Mutating a nanobody against a viral cold-shock domain protein

The target was a cold-shock domain (CSD) protein from Florenciella sp. virus SA2, and the sequence used may represent just one domain of it. The binding site ran across strands and adjoining loops onto a helix.

Target sequence: MQELYQVKWFSKKKGYGFVEGKDHNEYFVHHTDIQVENGFRYLKQGELIVGVPEKMENDKVKLARIASPMEGGHLMCEVEKLNSHSRRENREEDDI

Starting nanobody: EVQLVESGGGLVQAGGSLRLSCVASGINTTLLFSAWYRQPPGNERDWVATIFGDYPTYADSVKGRFTVSRDNAKNTLYLQMNSLEPEDTATYYCWDYIKQIWGQGTLVTVSS

Modelled complex:
């Protein structure tokens, strides 16, 4: 069973950040561990995610296999792409 | 169809208060895992507060001023906003993690 984590911060520029578990420990996250097929991979502050903690060489723990907490659900980086598409549909209605 | 409808937005002076509501139709328990976001004009949608069961969390910029709560009997998520600042001006959206849907948003304008 995957545990729930909340994003503390994530830098789109640097491609990494930290999340907090229910144990209040911080876990490193890197964009390459974000499980999306297409688009720019990032997390948003406050976003809830799941993942698998993995031990790093420096005794710190990263989070791997980062995904939506809902089976079949989307991460905010996916949802924000859908919102941009929805705005485009509204503009098409106005272009007559 | 499942829908979220926000209300309670408006124009308010700095230092004032507003209470936002998000009513879920066709959902019995989905607001148990939900959040408020806001989108300032010309900006990305930013996180404000999350409620998971009875456990709320807040963005640093609103901590101590905003309170998220839920009324299960009314299928309603609330955001009590106190000590409002011009930087709080945004369209506020509720988000349901379970159904993966947004509401249509409610505009909050804070004048100085």
């Amino acid at each position: 069973m995957q545990e729930l984590y909340q994003v503390k911060w994530f830098s789109k520029k640097k491609g990494y950040g930290f999340v907090e578990g229910k144990d209040h420990n911080e876990y490193f996250v890197h964009h390459t561990d974000i499980q999306v097929e297409n688009g720019f991979r990032y997390l948003k502050q406050g976003e809830l995610i799941v993942g698998v903690p993995e031990k790093m060489e420096n005794d710190k723990v990263k989070l791997a296999r980062i995904a939506s907490p809902m089976e079949g659900g989307h991460l905010m980086c996916e949802v924000e792409k859908l919102n941009s598409h929805s705005r485009r549909e509204n503009r098409e209605e106005d272009d007559i | 169809e499942v829908q979220l409808v926000e209300s309670g937005g408006g124009l308010v002076q700095a230092g004032g208060s507003l209470r936002l509501s998000c009513v879920a139709s066709g959902i019995n328990t989905t607001l148990l895992f939900s959040a408020w976001y806001r989108q300032p004009p010309g900006n990305e949608r930013d996180w404000v507060a999350t409620i998971f069961g009875d456990y709320p969390t807040y963005a640093d910029s609103v901590k101590g001023r905003f309170t998220v709560s839920r009324d299960n009997a009314k299928n309603t998520l609330y955001l009590q906003m106190n000590s409002l600042e011009p930087e709080d001006t945004a369209t506020y959206y509720c988000w349901d993690y379970i159904k993966q849907i947004w509401g249509q948003g409610t505009l909050v304008t804070v004048s100085s």

Every structure and outcome here was predicted by computation, and none was measured at the bench. Numbering is sequential along each chain and follows no antibody scheme. All mutations were in the nanobody.

The first variant changed phenylalanine 33 to tyrosine and isoleucine 98 to proline. The phenylalanine had grazed target Leu4, and the isoleucine had rested on target Met70. Predicted affinity decreased relative to the starting design. The tyrosine found no lasting partner and the proline hardly reached Met70, so either could have been responsible.

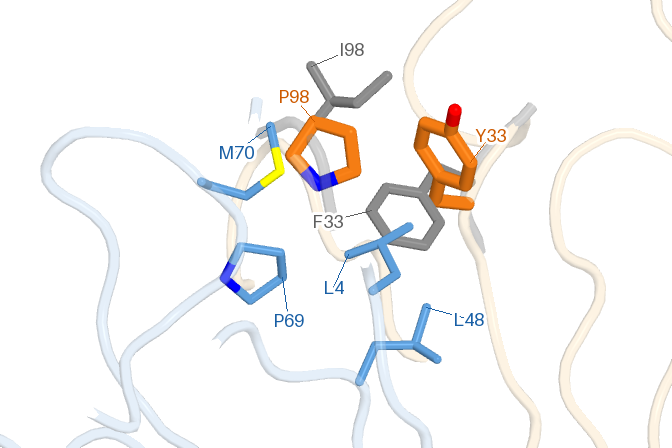
Phenylalanine 33 to tyrosine and isoleucine 98 to proline, with old side chains in gray, new ones in orange, and target Leu4, Leu48, Pro69 and Met70 in blue. Only one of the repeated predictions is pictured each time, with dashes for its possible hydrogen bonds; the discussion ignores those that don't recur across predictions.

Phenylalanine 33 to leucine came with threonine 57 to phenylalanine, replacing a CDR2 residue that hydrogen-bonded to target Gln6. Modelled binding was sharply reduced. The nanobody could not be placed reliably on the target, leaving no contacts to interpret.

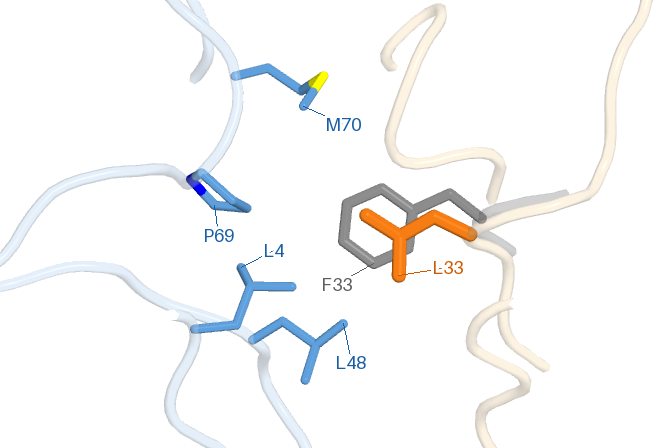
Phenylalanine 33 to leucine, near target Leu4, Leu48, Pro69 and Met70.

In CDR3, tyrosine 97 to asparagine was paired with glutamine 100 to glutamate. The tyrosine had lain against target Leu48 and Pro69, hydrogen-bonding to the Leu48 backbone, while the glutamine touched target Gly73 and bonded to the His74 backbone. The variant's predicted effect was to weaken binding. The nanobody adopted a different pose with both new residues at His74, perhaps because the aromatic anchor was gone.

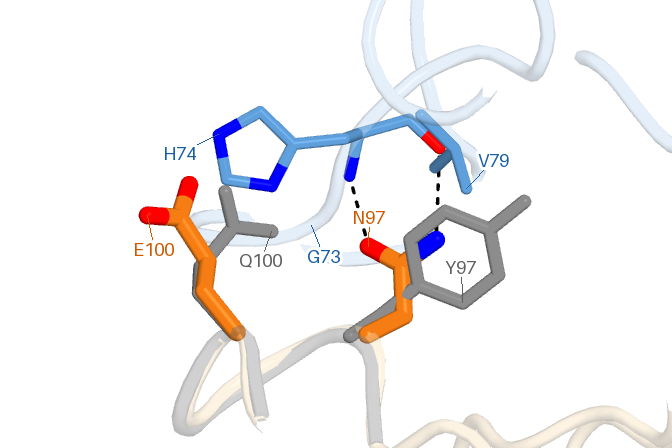
Tyrosine 97 to asparagine and glutamine 100 to glutamate, with the old binder overlaid on the new pose beside target Gly73, His74 and Val79.

Proline 56 to isoleucine altered a CDR2 position with no persistent hold on the target. Computed affinity increased, and this variant became the current lead. The isoleucine made no stable contact either, but its neighbour, binder Tyr55, now leaned on target Leu48. Removing proline's backbone constraint may have let the loop settle.

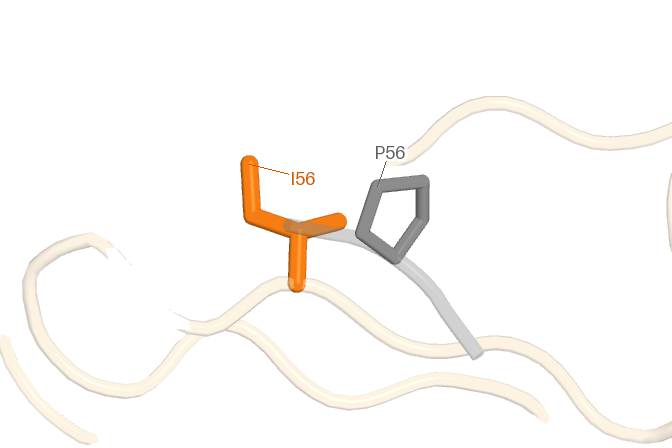
Proline 56 to isoleucine, with no target residue close enough to draw.

Leucine 32 to tyrosine, at a CDR1 position off the interface, was combined with isoleucine 98 to valine, at the contact with target Met70. Predicted binding was about unchanged, and neither mutation was kept. The tyrosine stayed unengaged and the shorter valine only brushed Met70, suggesting that this contact counted for little.

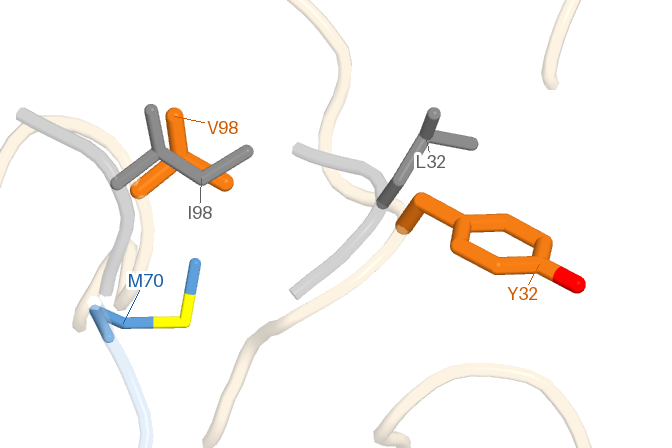
Isoleucine 98 to valine and leucine 32 to tyrosine, with target Met70.

Tryptophan 95 to valine and isoleucine 98 to asparagine replaced a ring lying on the target's helical Met76 and Val79 and a side chain touching its Met70. The modelled effect was a large loss of binding. Neither replacement engaged the target, the pose shifted, and binder Glu44 lost its salt bridges to target Lys12 and Lys44. Valine was probably too small to cover the hydrophobic helix face, although the asparagine may have contributed.

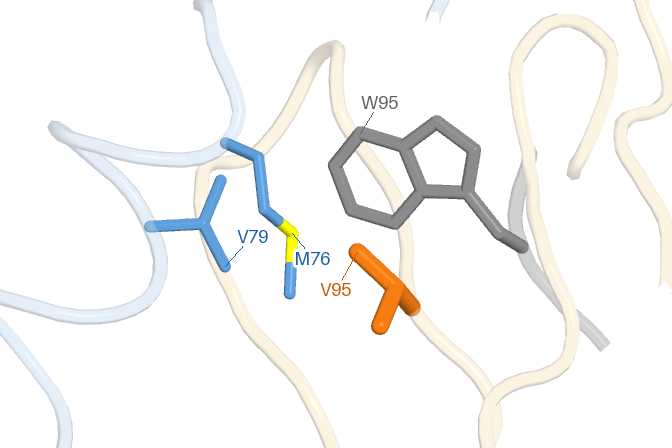
Tryptophan 95 to valine, opposite target Met76 and Val79.

Tyrosine 55 to tryptophan was tried with isoleucine 98 to valine, at positions touching target Leu48 and Met70 respectively. Predicted affinity rose over that of the current lead, and both mutations were carried forward. The indole spread across target Leu4, Tyr5, Gln6 and Lys22, while the valine skimmed Met70. The broader ring seemed the likelier cause, though it was not introduced alone.

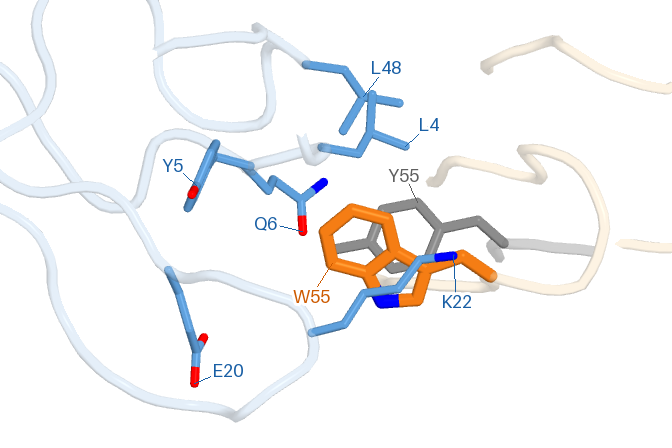
Tyrosine 55 to tryptophan, among target Leu4, Tyr5, Gln6, Lys22 and Leu48.

Threonine 57 to isoleucine changed the residue that sat against target Gln6 and hydrogen-bonded to it. Binding, as modelled, was reduced. The isoleucine made only glancing contact with target Gln6 and Leu48, and binder Trp55 also lost touch with Gln6. That amide probably preferred a polar partner.

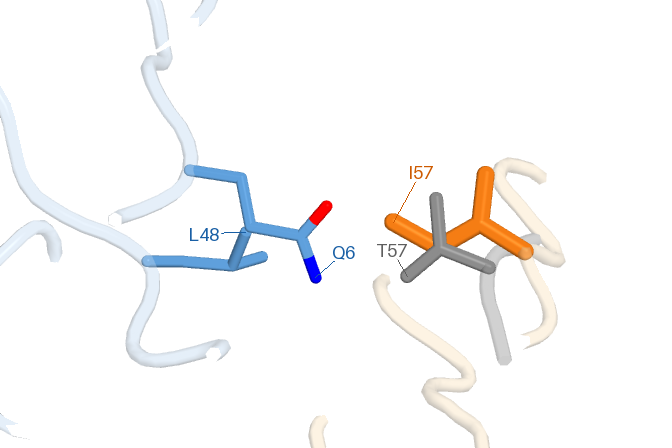
Threonine 57 to isoleucine, beside target Gln6 and Leu48.

Phenylalanine 33 to glycine removed a ring that had no regular target partner in the current lead. The computed effect was to weaken binding greatly. Glycine made no contact either, and the loss of a salt bridge from binder Glu44 to target Lys44 hardly explained so large a drop. The ring may have braced the surrounding loops, or glycine may have loosened the backbone.

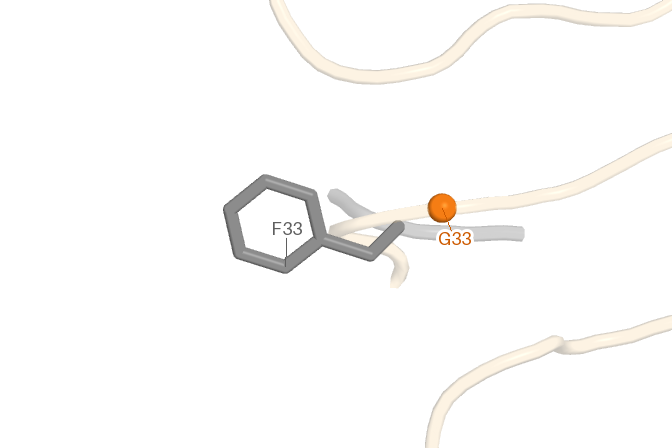
Phenylalanine 33 to glycine, with no target residue near enough to show.

Tyrosine 97 to tryptophan enlarged a residue that touched target Leu48, Pro69 and Met70 and bonded to the Leu48 backbone. Expected affinity decreased. The tryptophan lay against target Glu47, Leu48 and Pro69, without the hydrogen bond or the Met70 contact. Fit apparently mattered more here than ring size.

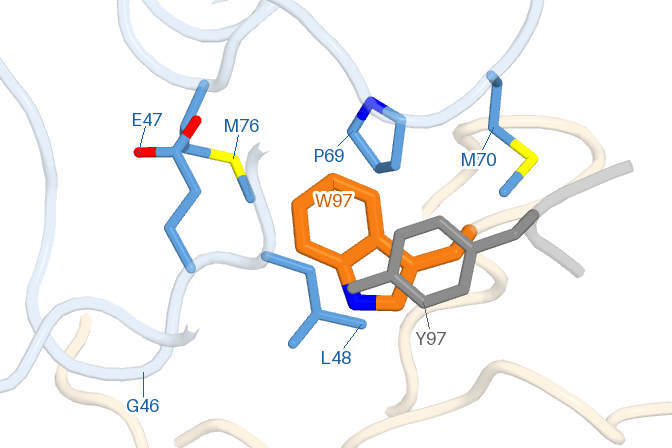
Tyrosine 97 to tryptophan, with target Glu47, Leu48, Pro69 and Met70.

Tyrosine 97 to glutamine, in that same niche, accompanied valine 98 to methionine, at the fringe of target Met70. Predicted binding was much reduced. The glutamine kept the backbone hydrogen bond and touched target Pro69, and the methionine reached Met70, but binder Phe52 came away from target Leu48 and Met70. The hydrogen bond seemed insufficient without the ring.

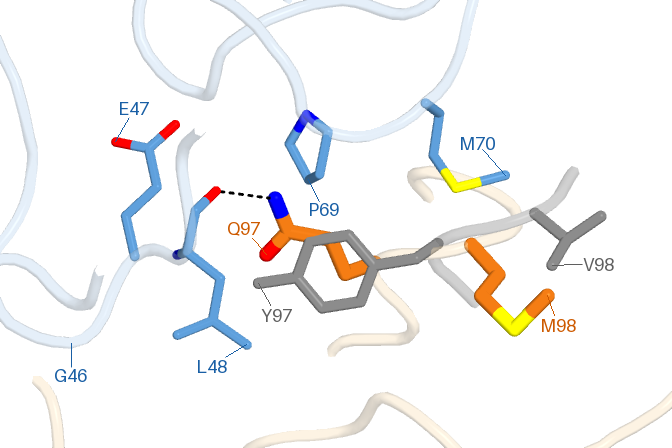
Tyrosine 97 to glutamine and valine 98 to methionine, near target Leu48, Pro69 and Met70.

Phenylalanine 52 to tryptophan and tryptophan 55 to arginine came together. The first position had covered target Leu4, Leu48 and Met70, and the second target Leu4, Tyr5, Gln6 and Lys22. The variant lowered modelled binding. Binder Trp52 took over the surface the old indole had occupied, while the arginine lay along Lys22 and bonded to its backbone. One large ring perhaps could not do the work of two.

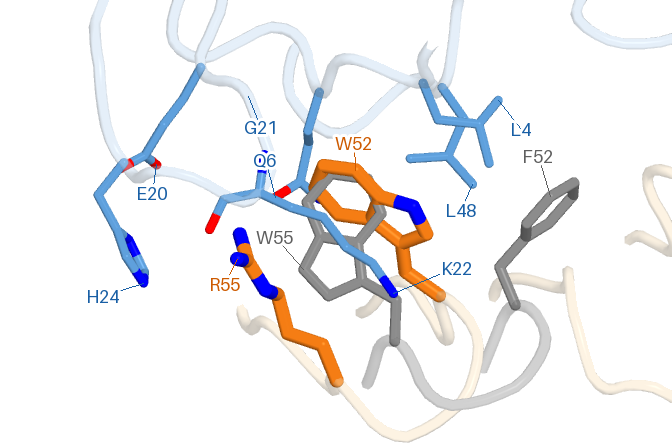
Phenylalanine 52 to tryptophan and tryptophan 55 to arginine, with target Leu4, Gln6, Gly21, Lys22 and Leu48.

Threonine 57 to asparagine and tyrosine 97 to glutamine exchanged the hydrogen-bond partners of target Gln6 and Leu48. Computed affinity fell steeply. Both bonds survived, but the glutamine lacked the tyrosine's contacts with target Pro69 and Met70. This again pointed to lost aromatic packing, without clearing the asparagine.

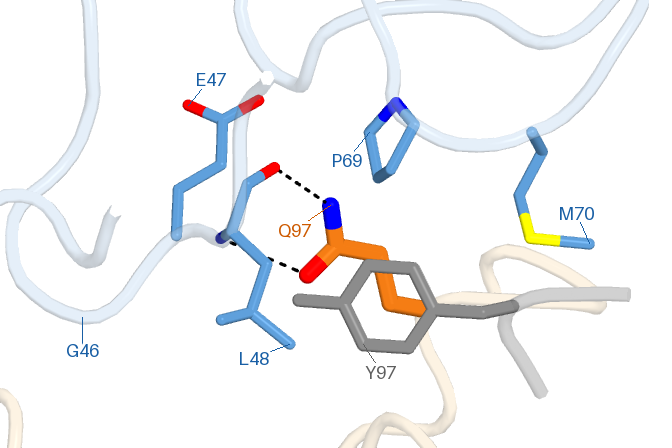
Tyrosine 97 to glutamine, facing target Gly46, Glu47, Leu48, Pro69 and Met70.

Phenylalanine 52 to valine and threonine 57 to serine trimmed the ring over target Leu4, Leu48 and Met70 and the partner of target Gln6. Predicted binding was essentially unchanged, so the current lead stood. The serine preserved the hydrogen bond. The valine made little contact, but binder Phe33 now met target Leu4, Leu48 and Pro69, which may have compensated.

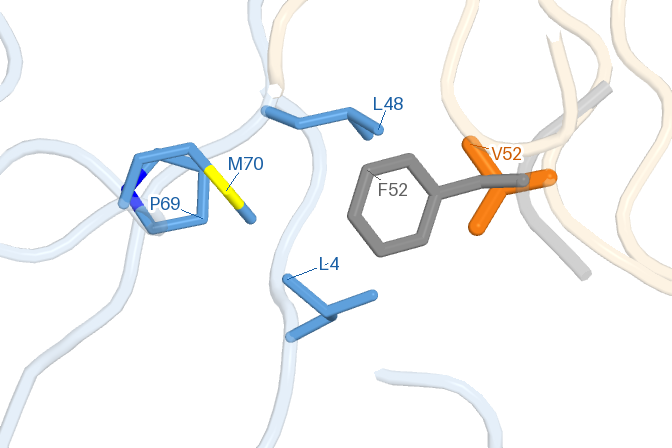
Phenylalanine 52 to valine, over target Leu4, Leu48, Pro69 and Met70.

Tryptophan 55 to phenylalanine shrank the ring spanning target Leu4, Tyr5, Gln6 and Lys22. Its predicted effect was to reduce binding. The phenylalanine reached only target Leu4 and Leu48, supporting the idea that the indole's breadth was useful. Binder Arg45 also came near target Arg87, a possible repulsion.

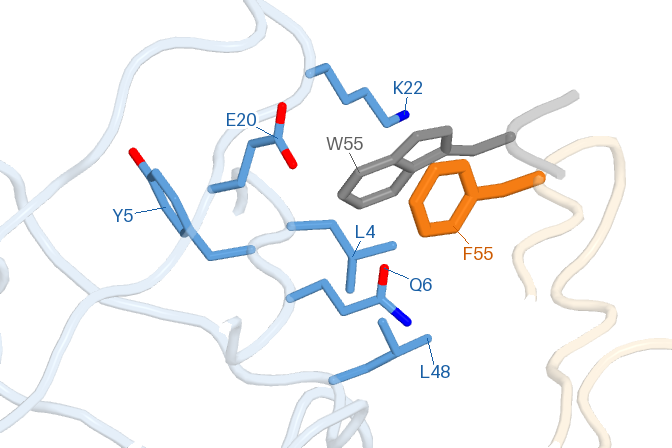
Tryptophan 55 to phenylalanine, among target Leu4, Tyr5, Gln6, Lys22 and Leu48.

Threonine 50 to serine and tyrosine 97 to valine shortened two residues that both rested on target Leu48. Modelled affinity decreased. Each replacement made only faint contact, and the hydrogen bond to the Leu48 backbone disappeared. The middle of the site was probably left poorly filled.

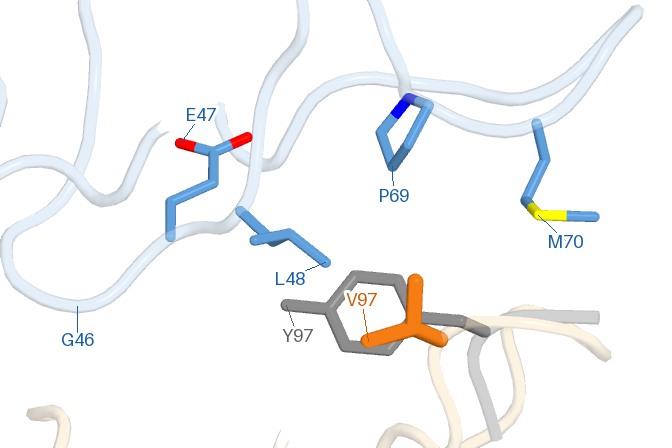
Tyrosine 97 to valine, beside target Leu48, Pro69 and Met70.

Serine 34 to alanine was combined with glutamine 100 to alanine. The serine had no consistent target partner, whereas the glutamine touched target Gly73 and bonded to the His74 backbone. Predicted binding improved, and both alanines entered the current lead. Binder Ala100 sat against His74, and Ala34 remained out of contact. Binder Tyr37 gained contact with target Lys44 and a bond to the Gln45 backbone, though binder Glu44 lost its salt bridge to Lys44. The interface may have reseated subtly, and neither mutation could be credited alone.

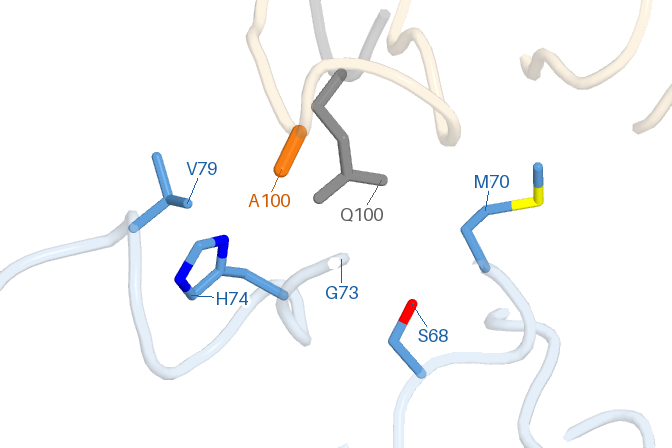
Glutamine 100 to alanine, near target Met70, Gly73, His74 and Val79.

Phenylalanine 33 to valine, at a position now touching target Met70, came with tyrosine 97 to phenylalanine, which took the hydroxyl off the ring beside target Leu48. The variant weakened computed binding. The valine still reached Met70, but the new phenylalanine lost the backbone bond and traded target Pro69 and Met70 for Glu47 and Met76. The hydroxyl may have held the ring in place, though the valine could also have cost something.

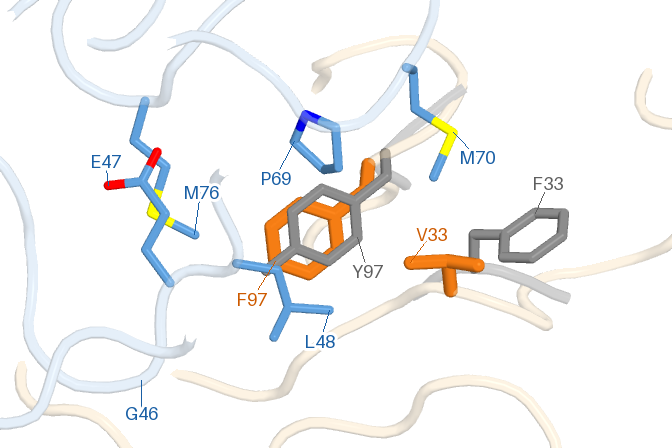
Tyrosine 97 to phenylalanine and phenylalanine 33 to valine, with target Glu47, Leu48, Pro69, Met70 and Met76.

Phenylalanine 52 to valine and alanine 100 to proline changed the ring now covering target Leu4, Leu48, Pro69 and Met70 and the residue against target His74. Predicted affinity decreased. The proline kept its His74 contact, but the valine merely grazed Leu48, and binder Tyr97 lost Met70. Binder Phe33 gained nothing this time, which might explain the difference from the earlier valine variant, as might strain from the proline.

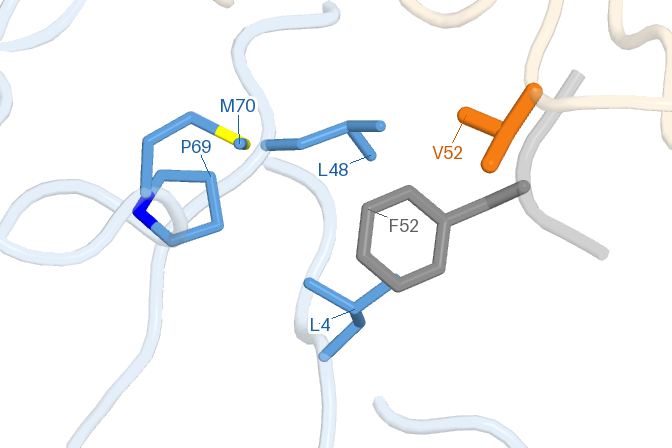
Phenylalanine 52 to valine, opposite target Leu4, Leu48, Pro69 and Met70.

The best design overall carried serine 34 to alanine, tyrosine 55 to tryptophan, proline 56 to isoleucine, isoleucine 98 to valine and glutamine 100 to alanine. It was predicted to bind far better than the starting nanobody, with a confidently modelled interface.

Final nanobody: EVQLVESGGGLVQAGGSLRLSCVASGINTTLLFAAWYRQPPGNERDWVATIFGDWITYADSVKGRFTVSRDNAKNTLYLQMNSLEPEDTATYYCWDYVKAIWGQGTLVTVSS

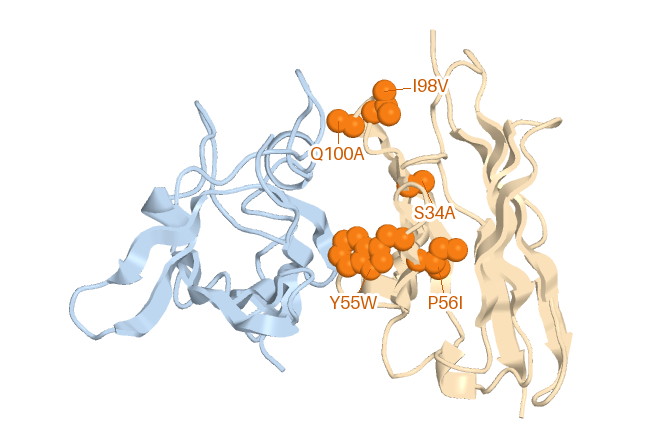
The whole final complex, with the target in pale blue, the binder in pale orange, and side chains that differ from the start as orange spheres.

The predictions favored a binder that laid aromatic rings over the target's hydrophobic patches and secured them with well-placed hydrogen bonds. That meant tyrosine at 97, offering both a ring and a bond to the target's Leu48 backbone, tryptophan at 55 reaching across target Leu4 and Lys22, and probably tryptophan at 95 on target Met76 and Val79. Position 57 suited a small hydroxyl-bearing residue facing target Gln6. Phenylalanine was preferred at 33, apparently for support, and was the safer choice at 52. Isoleucine did better than proline at 56, and alanines at 34 and 100 were favored as a pair. The binder's framework residues Tyr37, Glu44, Trp47 and Trp102 also lined the interface but were never varied. The models argued against replacing binder Tyr97, even with another aromatic, and against a smaller ring at 55, a hydrophobic residue at 57 or glycine at 33.